Scientist: The target is a HEAT repeat domain-containing protein from Planococcaceae.

Target sequence: MDGQQLFFTTLRDWTPQDEATVLKMDYEARARVAKTIACAGLLIDLSLDQHTIVRESVAQNKNTPMRTLRRLAEEDLSSSVKQAAQRTLSSLI

Starting minibinder: MEKELEKLAKKEYEESIKKYKSARDYVENGGSDKDVEELKEKLEKLPLSDRQIDKVIAFVRMFWRKGYAKSQEIVKKLQ

Predicted complex (target, then binder):
């Protein structure tokens, strides 16, 4: 994980520009950032990502909004994303 | 259906920014978690699925990011 990715994993005060920077990263970097961040809005954005591994990373993140986790668990096209969201929801309820 | 969600998002974006007095105010305070929560509360009252709500939020946030970039340029020119 390079220094830019590490920066975002510890960032607390997200700007729209920080969010745009993450969204422009390649899908592997977006997935790594999605696993650890607490920025609820960006997690919603990433939950709609075209790459399954990104959505799965969002589904694994306990900071992802409950309604978004529910959507991933019930409606995602990927069974791996659904299962990850179900496990995360179980840990929070 | 997606065009209707984007139209709703543009309307909500335009409503959400009315409270900011200037480009500097928007750069400092706009697109916050508070703005997201207010948007979520409004959308949850509409007959929208969870996916539709997430899509509208994502569109609004895209508009917020574009507005932020424009506002930053304005603030930069004033400095």
């Amino acid at each position: 994980m390079d220094g830019q990715q590490l920066f975002f994993t510890t960032l607390r005060d997200w700007t729209p520009q920080d969010e745009a920077t993450v969204l422009k990263m390649d899908y592997e970097a977006r997935a790594r950032v999605a696993k650890t961040i607490a920025c609820a809005g960006l997690l919603i954005d990433l939950s709609l990502d075209q790459h399954t591994i990104v959505r799965e990373s969002v589904a694994q993140n306990k900071n992802t909004p409950m309604r978004t986790l529910r959507r991933l668990a019930e409606e995602d096209l990927s069974s791996s994303v659904k299962q990850a969201a179900q496990r995360t929801l179980s840990s929070l309820i | 259906m997606e065009k209707e969600l984007e139209k709703l998002a543009k309307k909500e974006y335009e409503e959400s920014i009315k409270k900011y007095k200037s480009a500097r105010d928007y750069v400092e305070n706009g697109g916050s978690d508070k703005d997201v929560e207010e948007l979520k509360e409004k959308l949850e009252k509409l007959p929208l699925s969870d996916r539709q709500i997430d899509k509208v939020i994502a569109f609004v946030r895209m508009f917020w990011r574009k507005g932020y970039a424009k506002s930053q340029e304005i603030v930069k020119k004033l400095q």

All structures and binding outcomes here are computed rather than measured.

The first design puts tyrosine in place of the binder's Glu44, which sits in helix 3 and only grazes the target's Arg67. Is predicted binding enhanced?

Colleague: Yes, it is predicted to be enhanced, and this becomes the working design. Tyr44 rests against target Arg67, while binder Asp50 trades a backbone hydrogen bond to that arginine for a salt bridge. The ring probably gives the arginine a broad surface to lie on.

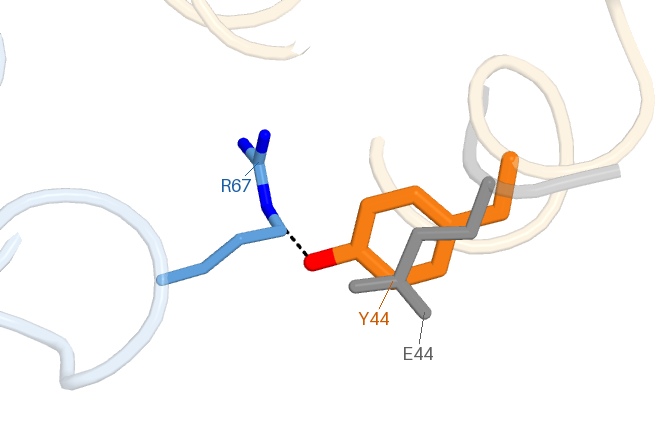
Tyrosine (orange) in place of binder Glu44 (gray), with target Arg67 (blue). In every panel, a dashed line is a polar contact in that particular model; some don't hold up in repeat predictions, and the text doesn't count them.

Scientist: In helix 4, binder Arg51 lies against target Arg71, positive beside positive. How does tyrosine in its place fare against the working design?

Colleague: It fares about equally in the predictions, so Arg51 stays. Tyrosine removes the like charge and touches both Leu48 and Arg71 of the target, but the contacts don't explain why that brings no gain.

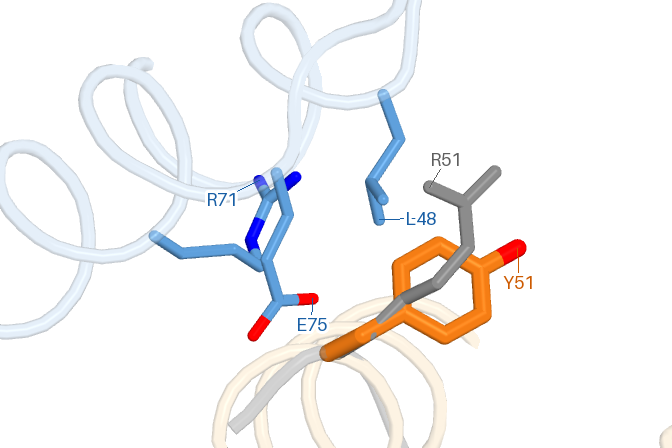
Tyrosine in place of binder Arg51, with target Leu48, Arg71 and Glu75.

Scientist: Consider leucine in place of Asp54, leucine in place of Arg65 and phenylalanine in place of Tyr68, all in binder helix 4. Asp54 touches target Ile44, hydrogen-bonds to Thr68 and forms a salt bridge with Arg71. Arg65 lies across target Pro16, Ala20 and Leu23 and pairs with Glu19 and Asp45. Tyr68 meets target Pro16 and Gln17. Would the set be worth keeping?

Colleague: No, predicted binding declines sharply, and the binder has no reliable placement. Losing the salt bridges is a plausible cause, though this design cannot separate the substitutions.

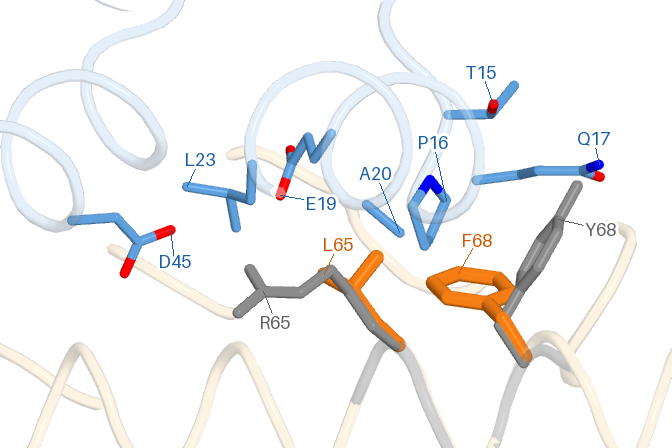
Leucine in place of binder Arg65 and phenylalanine in place of Tyr68, laid onto the earlier pose near target Pro16, Gln17, Glu19 and Asp45.

Scientist: Suppose the only substitution is proline in place of binder Arg65, the partner of target Glu19 and Asp45. What would happen?

Colleague: Binding is predicted to weaken greatly, with no dependable arrangement of the complex. Proline cannot supply arginine's charge or reach, and it tends to disrupt helices, so either effect could be responsible.

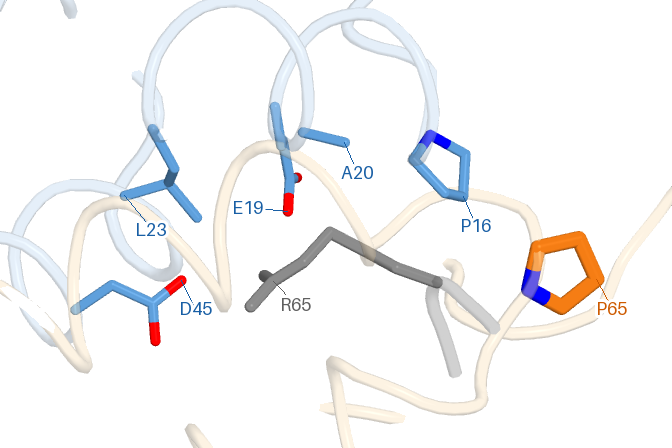
Proline in place of binder Arg65, laid onto the earlier pose near target Pro16, Glu19, Leu23 and Asp45.

Scientist: Is predicted binding enhanced by tyrosine in place of binder Asp54, which engages target Ile44, Thr68 and Arg71?

Colleague: No, it is predicted to be much diminished, and where the binder sits becomes uncertain. A large neutral ring is probably a poor replacement for a compact acid beside the target's arginine.

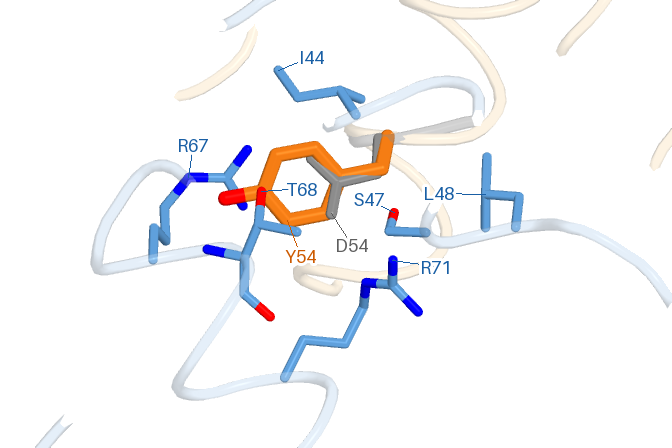
Tyrosine in place of binder Asp54, laid onto the earlier pose near target Ile44, Arg67, Thr68 and Arg71.

Scientist: How does asparagine in place of that same Asp54, the partner of target Thr68 and Arg71, fare?

Colleague: It fares far worse in the predictions, again without a trustworthy placement. Asparagine is about the same size and can still form hydrogen bonds, which suggests that the negative charge itself matters. The working design keeps Asp54.

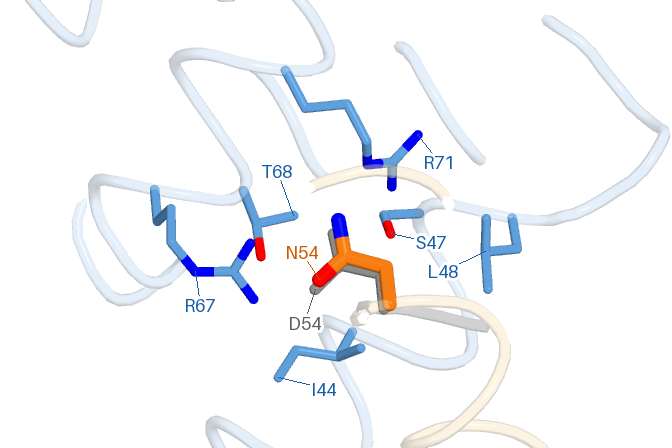
Asparagine in place of binder Asp54, laid onto the earlier pose near target Ile44, Arg67, Thr68 and Arg71.

Scientist: Binder Ile57, in helix 4, rests against target Ile44. Would tyrosine in its place be worth keeping?

Colleague: No, computed binding declines steeply. Tyrosine still reaches target Ile44, but the binder shifts position, perhaps because the ring does not fit the space that isoleucine fills.

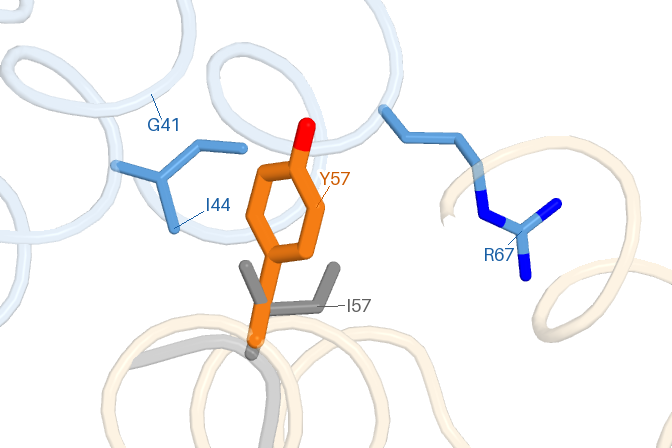
Tyrosine in place of binder Ile57, with target Gly41, Ile44 and Arg67.

Scientist: Its neighbour, binder Ala58, just brushes target Asp45 and Leu48. Suppose tyrosine goes in its place. What would happen?

Colleague: Binding is expected to weaken a great deal, so alanine stays. Tyrosine presses against both target residues, while binder Arg65 loses its packing against target Glu19. The added bulk may disturb the fit farther along the helix.

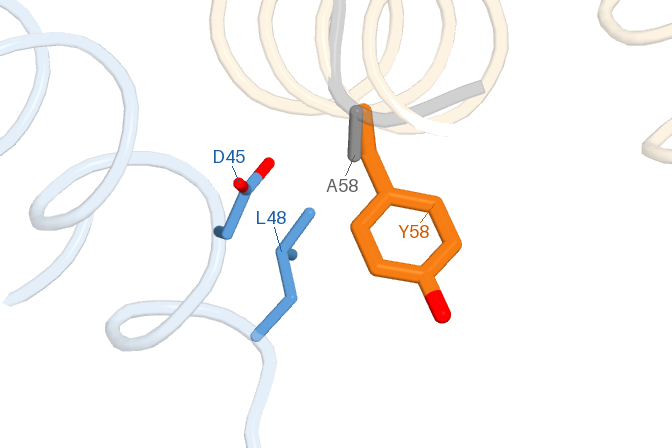
Tyrosine in place of binder Ala58, with target Asp45 and Leu48.

Scientist: Binder Gly30 sits in a loop and makes no lasting contact with the target. Is predicted binding enhanced by proline in its place?

Colleague: Yes, the predicted gain is large, and this becomes the working design. Pro30 settles against target Pro16. Binder Asp33 also now touches target Ala40 and hydrogen-bonds to the backbone of Ala40 and Gly41. Proline restricts backbone motion, so it may hold the loop in a shape that suits the target, as well as adding a nonpolar contact.

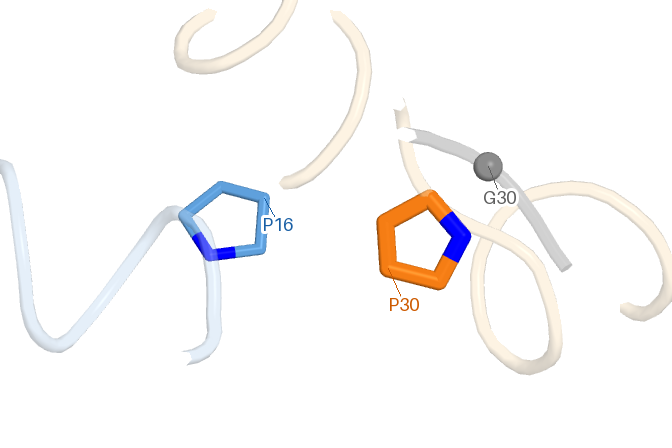
Proline in place of binder Gly30, with target Pro16.

Scientist: Binder Tyr44 now both lies against target Arg67 and hydrogen-bonds to it. How does the design fare with glutamate back in its place?

Colleague: It is predicted to fare worse, so tyrosine stays. Glutamate touches target Arg67 and forms a salt bridge with it, but binder Asp50 loses contact with target Arg71. The ring's surface seems more useful here than an opposite charge.

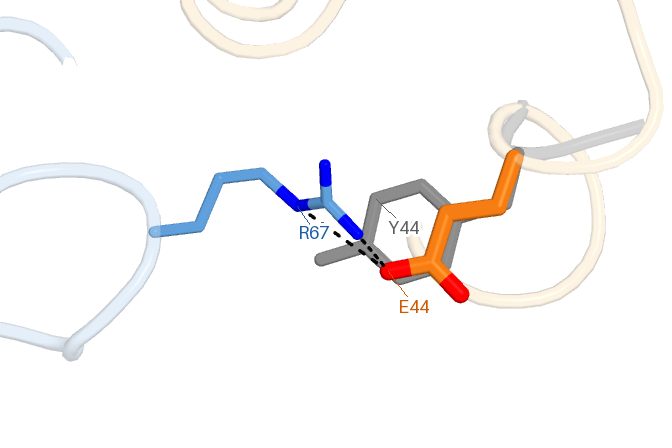
Glutamate in place of binder Tyr44, with target Arg67.

Scientist: Take proline in place of Gly31, aspartate in place of Lys40 and aspartate in place of Arg61, together in the binder. Gly31, in the loop, has no persistent contact. Lys40, in helix 3, skims target Ile44 and Pro65. Arg61, in helix 4, forms salt bridges with target Glu19 and Asp45 and hydrogen-bonds to the backbone of Gly41. Would these be worth keeping?

Colleague: Yes, predicted binding improves, and all three enter the working design. Pro31 stays clear of the target, and Asp40 forms a salt bridge with target Arg67. Asp61 still touches target Gly41, but brings a negative charge close to the acidic Glu19 and Asp45.

Elsewhere, binder Val36 now meets target Ala40, and binder Asp50 gains a backbone hydrogen bond to target Arg67 while nearing the like-charged Glu75. The hydrogen bonds from binder Asp33 to target Gly41 and from binder Tyr44 to target Arg67 disappear. The new salt bridge or a stiffer loop might outweigh the losses, but no single substitution can take the credit.

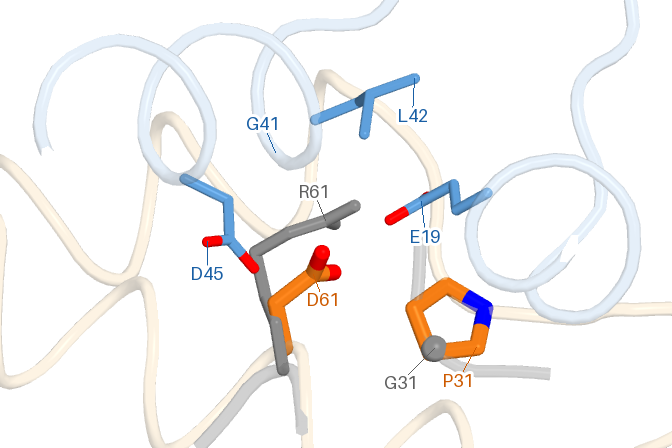
Aspartate in place of binder Arg61 and proline in place of Gly31, with target Glu19, Gly41, Leu42 and Asp45.

Scientist: Binder Ile53, in helix 4, leans on target Arg67. Suppose glutamate goes in its place. What would happen?

Colleague: Modelled binding weakens severely, so isoleucine stays. Glutamate keeps the contact and adds a salt bridge, so the contacts alone don't explain it. Target Arg67 already pairs with nearby binder acids, and another may crowd negative charge while giving up a nonpolar surface.

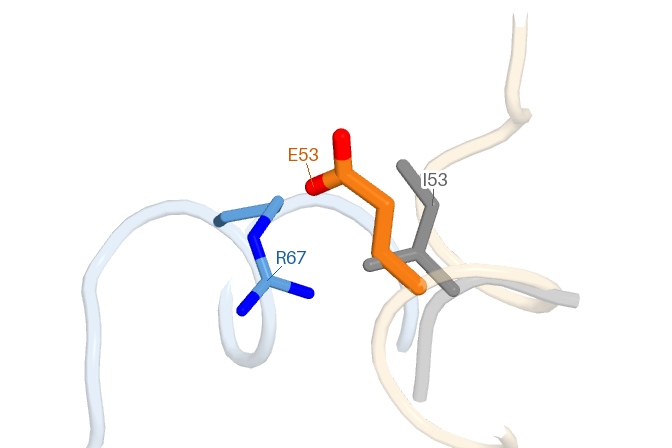
Glutamate in place of binder Ile53, with target Arg67.

Scientist: Binder Gln72, farther along helix 4, hydrogen-bonds to target Gln17. Is predicted binding enhanced by arginine in its place?

Colleague: No, the prediction is essentially unaltered, and glutamine stays. Arginine also hydrogen-bonds to target Gln17, so either long polar side chain appears to serve.

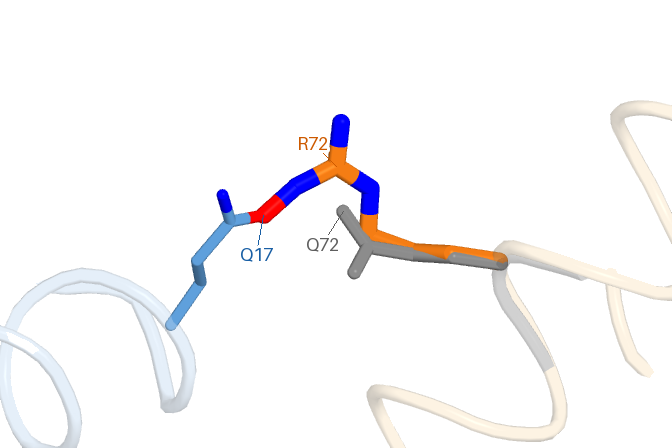
Arginine in place of binder Gln72, with target Gln17.

Scientist: How does alanine in place of binder Val36, the helix 3 residue resting on target Ala40, fare?

Colleague: It fares far worse in the predictions and is not kept. Alanine makes no consistent target contact. Binder Tyr44 also loses its packing with target Arg67, binder Asp50 its salt bridge to that arginine, and binder Arg65 its contact with target Leu23. Valine's branched side chain may help seat the whole interface.

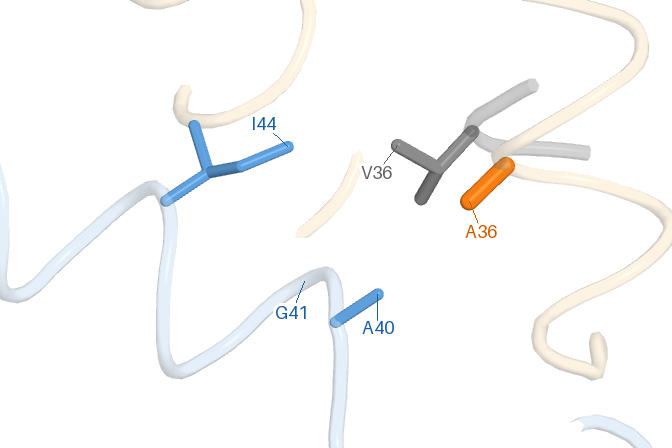
Alanine in place of binder Val36, with target Ala40, Gly41 and Ile44.

Scientist: Consider isoleucine in place of Pro30, asparagine in place of Asp50 and tryptophan in place of Asp54 in the binder. The loop's Pro30 touches target Pro16. In helix 4, Asp50 pairs with target Arg67, touches Arg71 and lies near Glu75, while Asp54 pairs with both arginines and contacts target Ile44 and Thr68. Would the set be worth keeping?

Colleague: No, predicted binding declines heavily, and no reliable docking emerges. Losing Asp54 could be enough, given the other designs that replace it, so the effects of the accompanying substitutions remain unknown.

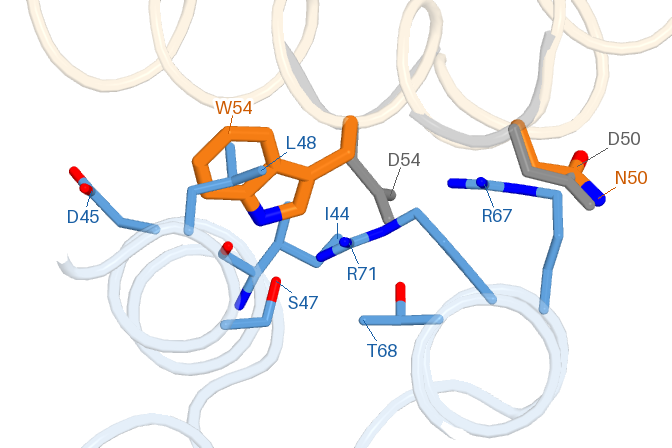
Tryptophan in place of binder Asp54 and asparagine in place of Asp50, laid onto the earlier pose near target Ile44, Arg67, Thr68 and Arg71.

Scientist: Binder Asp33, in helix 3, touches target Ala40 and hydrogen-bonds to its backbone. Suppose tyrosine goes in its place. What would happen?

Colleague: Binding is predicted to be much weaker, with the binder's position unresolved. A bulky ring probably cannot reproduce the short acid's close approach to the target backbone.

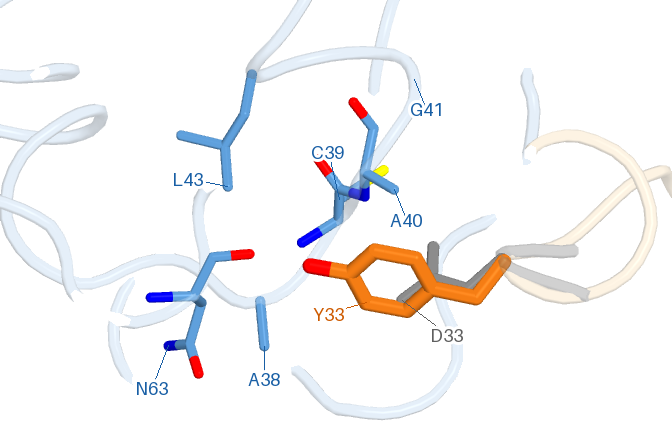
Tyrosine in place of binder Asp33, laid onto the earlier pose near target Ala38, Cys39, Ala40 and Gly41.

Scientist: Is predicted binding enhanced by glycine in place of that same Asp33, beside target Ala40?

Colleague: No, it is predicted to be greatly diminished, so aspartate stays. Glycine keeps no stable hold on the target, binder Asp50 loses its salt bridge with target Arg67, and binder Tyr68 loses contact with target Thr15. Since both a large and a tiny replacement do badly, aspartate's hydrogen bond and fit probably matter, though glycine may also loosen the helix.

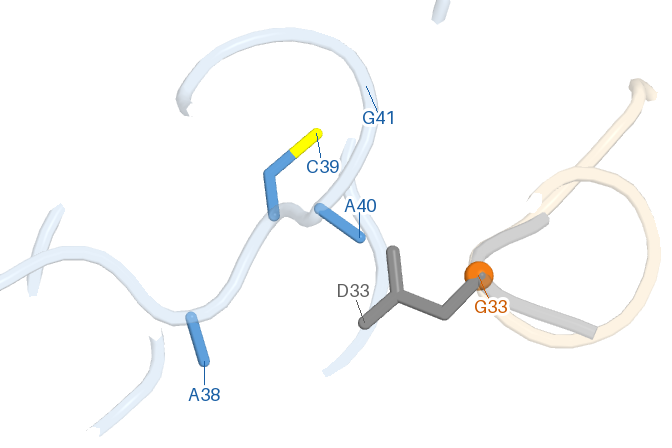
Glycine in place of binder Asp33, with target Ala38, Cys39, Ala40 and Gly41.

Scientist: Which design comes out best overall?

Colleague: The one with proline in place of both Gly30 and Gly31, aspartate in place of both Lys40 and Arg61, and tyrosine in place of Glu44. It is predicted to bind far better than the start, and its interface is modelled with confidence.

Its sequence: MEKELEKLAKKEYEESIKKYKSARDYVENPPSDKDVEELDEKLYKLPLSDRQIDKVIAFVDMFWRKGYAKSQEIVKKLQ

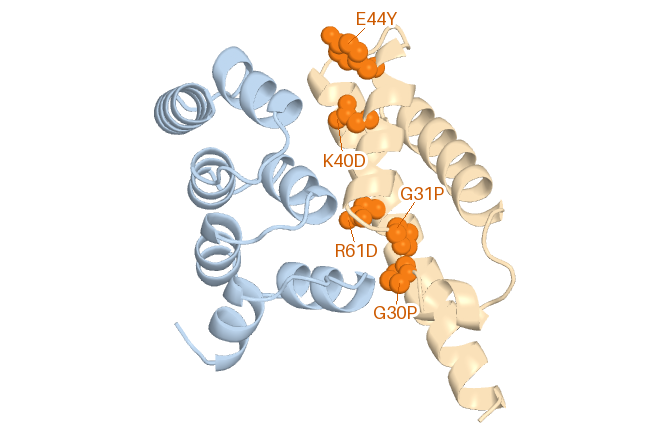
The whole final complex, with the target pale blue, the binder pale orange and the side chains that differ from the start as orange spheres.

Scientist: What does this target want from a binder?

Colleague: The predictions favor charges matched at particular sites: binder Asp54 facing target Arg67, Thr68 and Arg71, and binder Arg65 reaching target Glu19 and Asp45. The case for Arg65 is less clean, since its only isolated replacement is proline.

Around target Arg67, they favor the binder's aromatic Tyr44 and nonpolar Ile53 over glutamate, even when glutamate makes a salt bridge. They also favor binder Pro30 against target Pro16, and the binder's short, hydrogen-bonding Asp33 and branched Val36 against target Ala40. Binder Pro31, Asp40 and Asp61 are supported only as a set, while positions 51 and 72 tolerate the alternatives tried.

On the binder, the predictions argue against neutralizing position 54, shrinking 33 or 36, putting proline at 65, or placing a bulky ring at 33, 57 or 58.